The target was a DUF177 domain-containing protein from Lachnospiraceae.

Target sequence: MLINLTELLSNVGYTKTFQTDILLNVYESNIGTYDIVDKQPLELIITNIAKNKLTISGEVDLTFNIPCDRCLEDVKTNIRFSIEKSIDMSDDVSDEVKELEEQDYINGYNLDVDKLVYDEILINFPSKTICKEACKGLCMKCGANLNISECNCDRHVLDPRMAAIQDIYNNYKEV

Starting minibinder sequence: GFHHLSEKEKEALIKFMRYMQVRLEKRIKRLERKAKTKKDRRKLRIAKFIYDFVIAMYFYVKRLL

The predicted pose of the binder on its target:
Amino acid sequence: MLINLTELLSNVGYTKTFQTDILLNVYESNIGTYDIVDKQPLELIITNIAKNKLTISGEVDLTFNIPCDRCLEDVKTNIRFSIEKSIDMSDDVSDEVKELEEQDYINGYNLDVDKLVYDEILINFPSKTICKEACKGLCMKCGANLNISECNCDRHVLDPRMAAIQDIYNNYKEV
Amino acid sequence: GFHHLSEKEKEALIKFMRYMQVRLEKRIKRLERKAKTKKDRRKLRIAKFIYDFVIAMYFYVKRLL
Repeated sequence: MLINLTELLSNVGYTKTFQTDILLNVYESNIGTYDIVDKQPLELIITNIAKNKLTISGEVDLTFNIPCDRCLEDVKTNIRFSIEKSIDMSDDVSDEVKELEEQDYINGYNLDVDKLVYDEILINFPSKTICKEACKGLCMKCGANLNISECNCDRHVLDPRMAAIQDIYNNYKEV
Repeated sequence: GFHHLSEKEKEALIKFMRYMQVRLEKRIKRLERKAKTKKDRRKLRIAKFIYDFVIAMYFYVKRLL
């Protein structure tokens, strides 16, 4: 969704509230792809605090399906965070400063709500997602979800260093 | 490795790695649009290398959680 900022930029000290919707349905990144299964409306409060200087604030409330870190079953995960941004749209701001600010959610006099939210999702993403505290995870040999089934695999795996030593010993002994 | 870090320290490191990911993705995109000189292409290669390291470290630390 695009928000036009021209009226705000013309009136120093002006504050405007925008009722917006987040149009993202899937979050795609190099760390994973996650479905967005519920989205609350996003109210953006934008203030012209000085000539060509805006502040943006809002509260984001999204629900994702995130695979459990131990068993890979999808976990409905609610993510809530605040957006707090300051923007300088002055023509005299150097290209080097604009590069450091990384403001790709601004194009001309338009604010792209989805791009703004996209950046903030990654920063606010949960460090760990577990379906339940007692999650048994996957069998390290066959990949079975141990919360819903059992397998006959021997899950008492040796320390990798000890396993390597044992392999060397077994190979030596048979020579 | 990172196995001696507390859970809280590992979570802080994950958050830092995500922040770095955002910054580096934007820097790489900008350099790809503007890279015209041999010096600019070197900057792009360095940024991509650091980005790949950050992603690898993210998954490594996340596995330890």

Every structure and binding outcome described here was predicted computationally rather than measured.

In the first trial, the R18Q variant was predicted to bind the target far better. On the binder's first helix, arginine had rested against target L122 and F125 and hydrogen-bonded to the backbone of F125 and P126. Glutamine bonded to the backbone of L122 and F125, suggesting that a shorter, neutral amide suited this stretch of main chain. Binder Y19 and K26 also gained packing against target I123 and D119, respectively. The variant became the incumbent, the design on which further mutations were made.

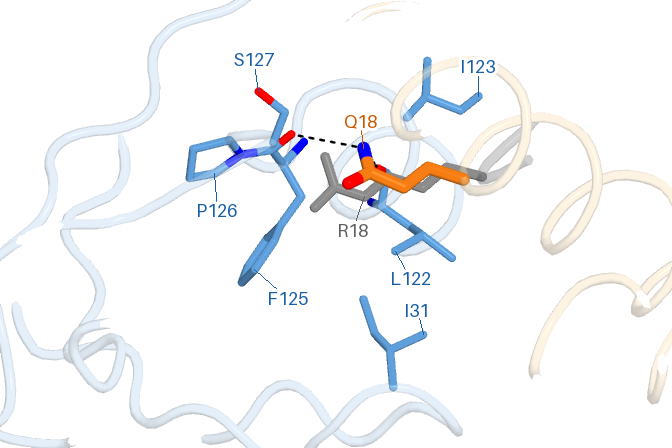
R18Q, with the old side chain in gray, the new in orange, and target residues including L122, F125 and P126 in blue. The close-ups each come from a single predicted structure, whose polar contacts are dashed; the text counts only contacts that most of the models share.

For this binder, Q18H was computed to be binding-neutral. Histidine preserved the backbone hydrogen bonds and added contact with target F125, while binder Y19 parted from target I123. Those bonds may have mattered more than which side chain supplied them. Q18 was retained.

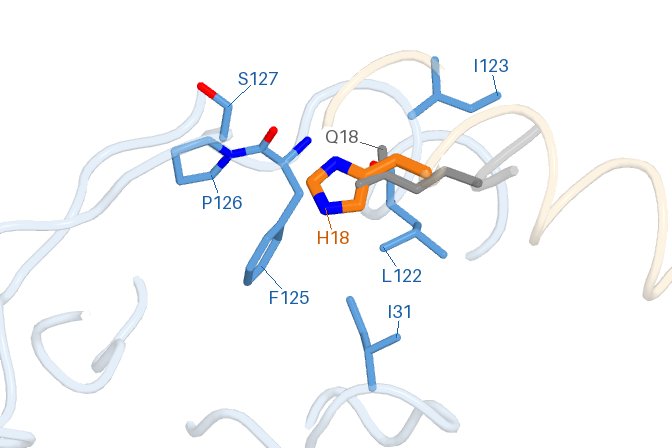
Q18H beside target L122, I123 and F125.

In the R27Y variant, the binder's modelled hold on the target was essentially unchanged. Tyrosine gave up a salt bridge from the first helix to target E99 and found no lasting partner, so the bridge appeared dispensable. The incumbent stood.

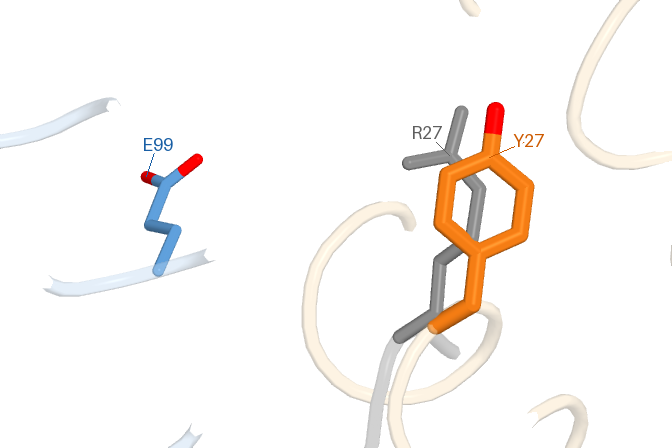
R27Y and target E99.

After Y19E, the binder was predicted to bind more loosely. Glutamate still touched target I123, but a charge was probably a poor neighbor for that hydrophobic side chain. Binder R23 also lost its salt bridge to target E102, although binder R33 gained one to target E99. The mutation was discarded.

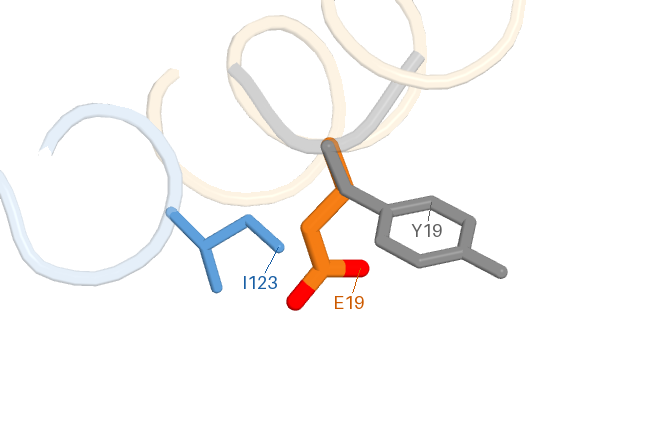
Y19E next to target I123.

Calculations indicated that K62E strongly disfavored complex formation. From the second helix, lysine had formed a salt bridge with target D69 and a hydrogen bond to the backbone of target S127. Glutamate would be expected to repel the aspartate and could not donate that bond. The variant could not be placed reliably on the target, and K62 was kept.

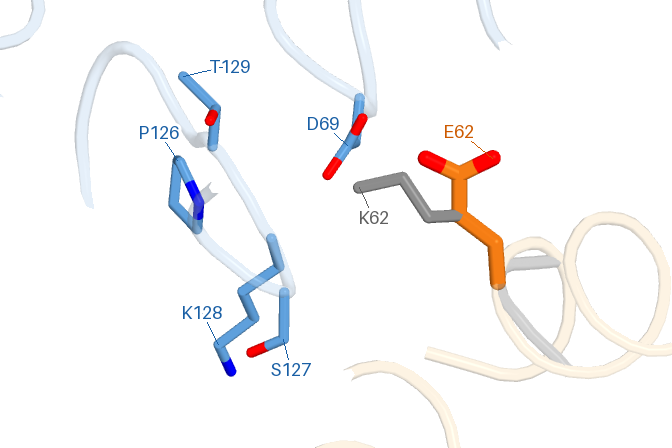
K62E superimposed on the incumbent's pose, near target D69 and S127.

Introducing M17Q was predicted to weaken binding. Neither side chain at this first-helix position touched the target consistently, so the contacts left the result unexplained. Methionine stayed.

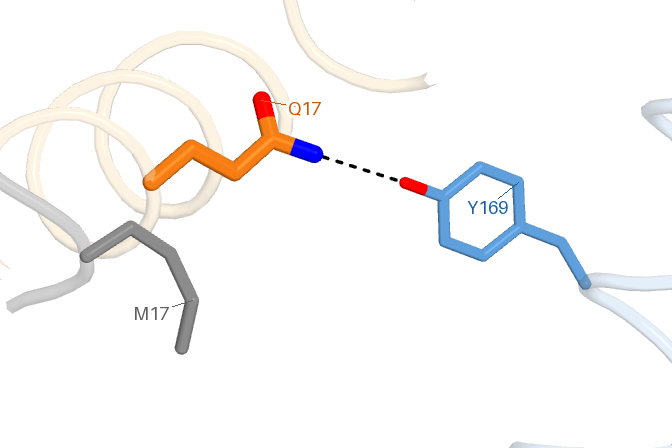
M17Q shown with target Y169.

The I55T variant was computed to bind the target less well. Isoleucine, on the second helix, had only grazed target N30 and I31. Threonine packed against N30 and hydrogen-bonded to it, but binder Y51 lost its own bond to that residue, and binder Y19 lost contact with target I123. The new bond apparently did not repay these losses, and the incumbent remained.

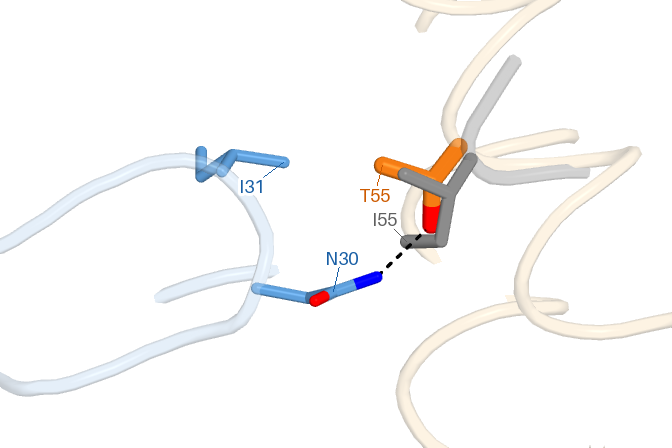
I55T beside target N30 and I31.

Together, E11H, Y19V and Q21L were predicted to help binding. All lay on the first helix. Histidine added a hydrogen bond to target S127, valine maintained the packing against target I123, and leucine merely brushed target I31 and L122, where glutamine had rested against L122. Target K128 lost a salt bridge with binder E7 but gained a hydrogen bond with the backbone of binder L65. No single mutation could be credited, and all three passed into the new incumbent.

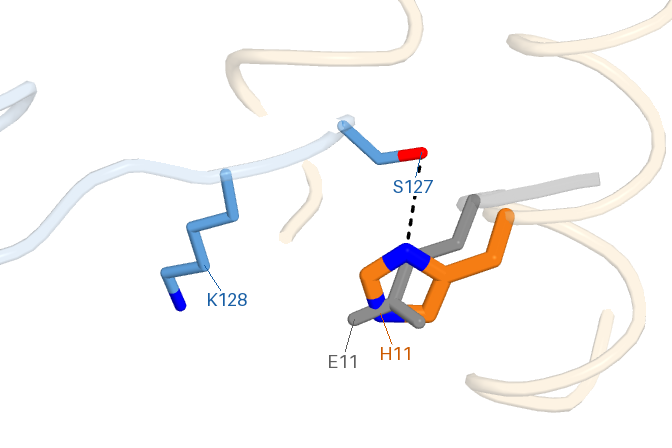
E11H with target S127 and K128.

In the V22T variant, the binder's computed hold was stronger. Valine, on the first helix, had touched target D119, L122 and I123, whereas the similarly sized but more polar threonine touched only I123. Elsewhere, binder K15 gained a hydrogen bond to the backbone of target I123, and binder H11 and L21 settled against target K128 and L122, respectively. A small adjustment of the helix may have outweighed the contacts lost, among them the salt bridge from binder K26 to target D104. This variant became the incumbent.

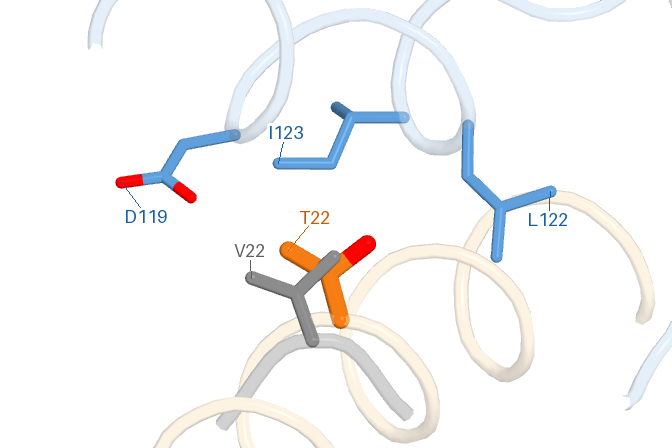
V22T among target D119, L122 and I123.

After L21M, the binder was expected to bind less tightly. The longer methionine reached target I31 as well as L122, but binder H11 separated from target K128 and binder K15 lost its bond to the backbone of target I123. Extra local packing seemed to come at a cost farther along the helix, and leucine was kept.

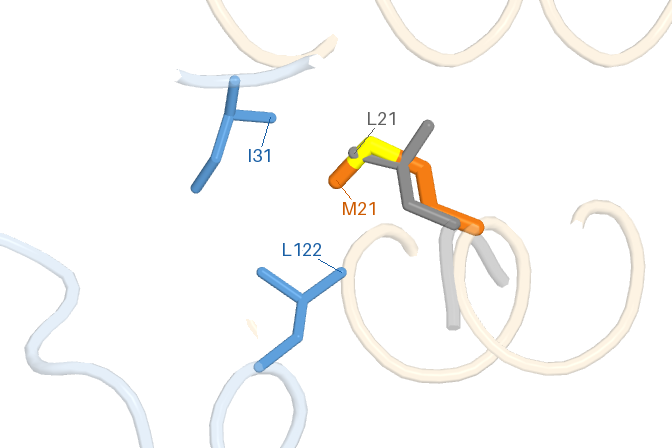
L21M near target I31 and L122.

Calculations indicated that E25P, I55L and F59M jointly disfavored complex formation. On the second helix, leucine and methionine preserved the contacts with target N30 and I31, respectively. Proline removed a hydrogen bond to target Y118 and may have distorted the first helix, where binder H11, K15 and L21 all lost contacts. The individual effects could not be separated, and none of the mutations was adopted.

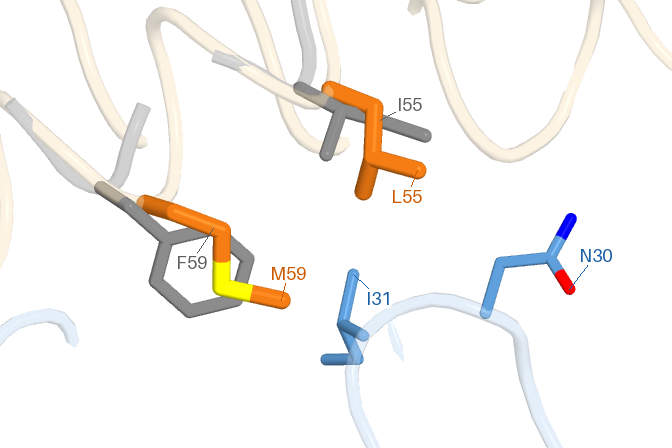
I55L and F59M with target N30 and I31.

Introducing E25Q was expected to weaken binding. Glutamine resembles glutamate in size and is well tolerated in helices, yet it too lost the hydrogen bond to target Y118. This suggested that the tyrosine hydroxyl preferred a charged acceptor. E25 was retained.

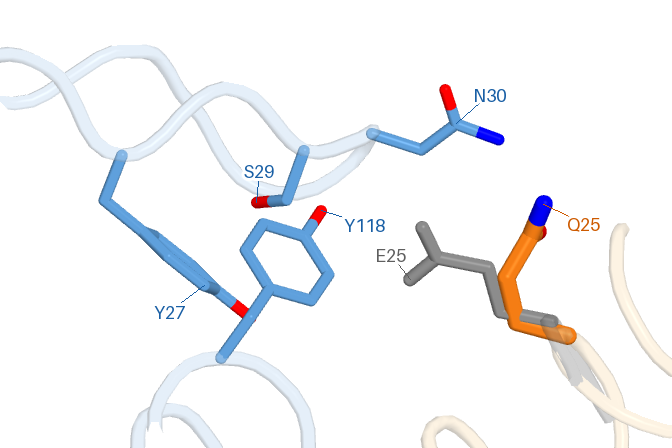
E25Q with target Y27, S29, N30 and Y118.

The I55D variant was predicted to bind far worse. Isoleucine had packed against target N30 in the incumbent, whereas aspartate yielded no dependable model of the complex. A charge close to the hydrophobic target I31, or aspartate's low helix propensity, could have been responsible. The incumbent was unchanged.

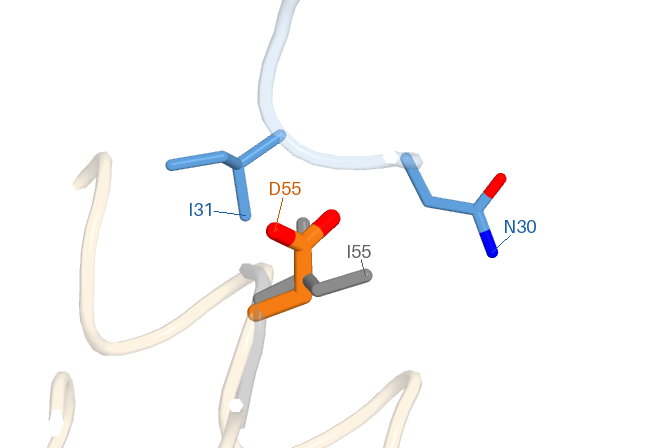
I55D superimposed on the incumbent's pose, beside target N30 and I31.

For this binder, the combination of I14P, L21A and R23I was predicted to hinder binding severely. The original first-helix residues had touched target S127, L122 and, marginally, E102, respectively, and the variant's position on the target was uncertain. A helix-breaking proline was a plausible cause, though it was never tested alone. All three were discarded.

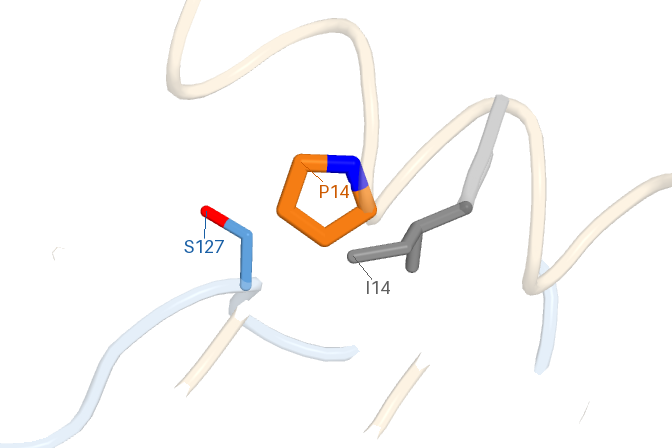
I14P and target S127.

With I14Y, K26R and R30F, the binder's modelled hold was much weaker. Along the first helix, I14 had packed against target S127, K26 had formed salt bridges with target E102 and D119, and R30 had paired with target D104. No trustworthy arrangement emerged for the variant. Added bulk or reduced charge facing this acidic patch might have explained the result, and the set was rejected.

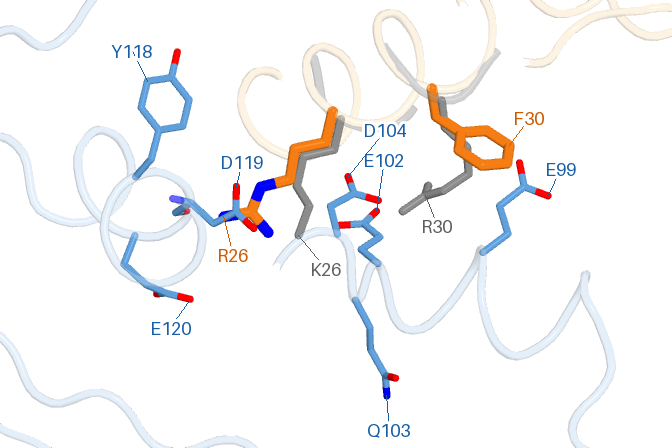
K26R and R30F superimposed on the incumbent's pose, near target E99, E102, D104 and D119.

After I55T was tried again, now on the updated incumbent, the binder was expected to bind about as before. Threonine packed against target I31 instead of N30, binder L21 shifted from target L122 to I31, and binder K34 gained a salt bridge to target E99. The contrast with the earlier trial suggested that the effect depended on the surrounding interface. Isoleucine remained in place.

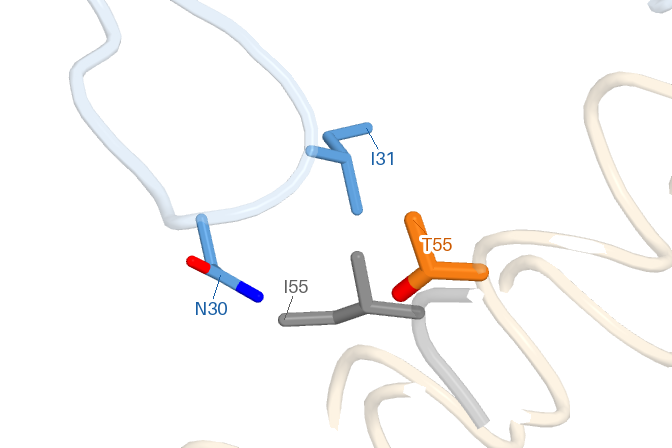
I55T shown with target N30 and I31.

Calculations indicated that H11R disfavored complex formation. Arginine kept the hydrogen bond and packing with target S127, but where histidine had rested against target K128, it brought two positive charges close together. Repulsion was the likely cost, and H11 was kept.

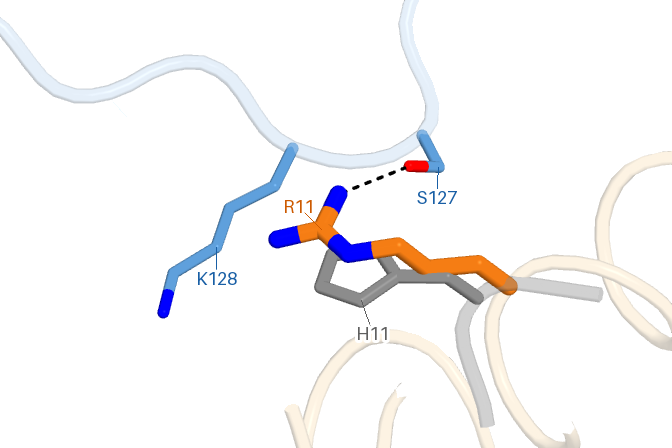
H11R beside target S127 and K128.

The best design overall carried E11H, R18Q, Y19V, Q21L and V22T, and was predicted to bind far better than the starting design.

Final sequence: GFHHLSEKEKHALIKFMQVMLTRLEKRIKRLERKAKTKKDRRKLRIAKFIYDFVIAMYFYVKRLL

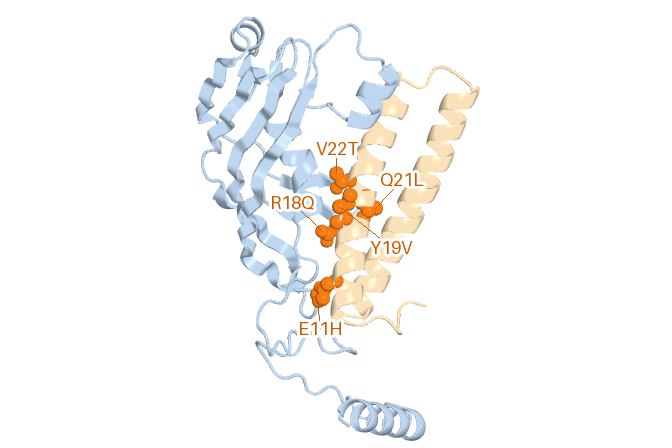
The final complex, with the target in pale blue, the binder in pale orange, and side chains that differ from the start as orange spheres.

Against this target, the predictions favored a first helix that hydrogen-bonded to the target backbone at L122, I123 and F125, using binder K15 and glutamine or histidine, rather than arginine, at position 18. Around these bonds, binder V19, L21 and T22 covered the hydrophobic target L122 and I123, with leucine preferred to methionine at 21 and threonine to valine at 22. Toward one end, binder H11 and I14 met target S127. Toward the other, the binder E25 carboxylate engaged target Y118, and the positive binder residues K26 and R30 complemented target E102, D104 and D119.

On the second helix, the predictions favored uncharged packing by Y51, I55 and F59 against target N30 and I31, together with a positive K62 opposite target D69. They argued against acidic residues at binder positions 19, 55 and 62, arginine beside target K128, glutamine at binder positions 17 and 25 and, less certainly, proline within the first helix.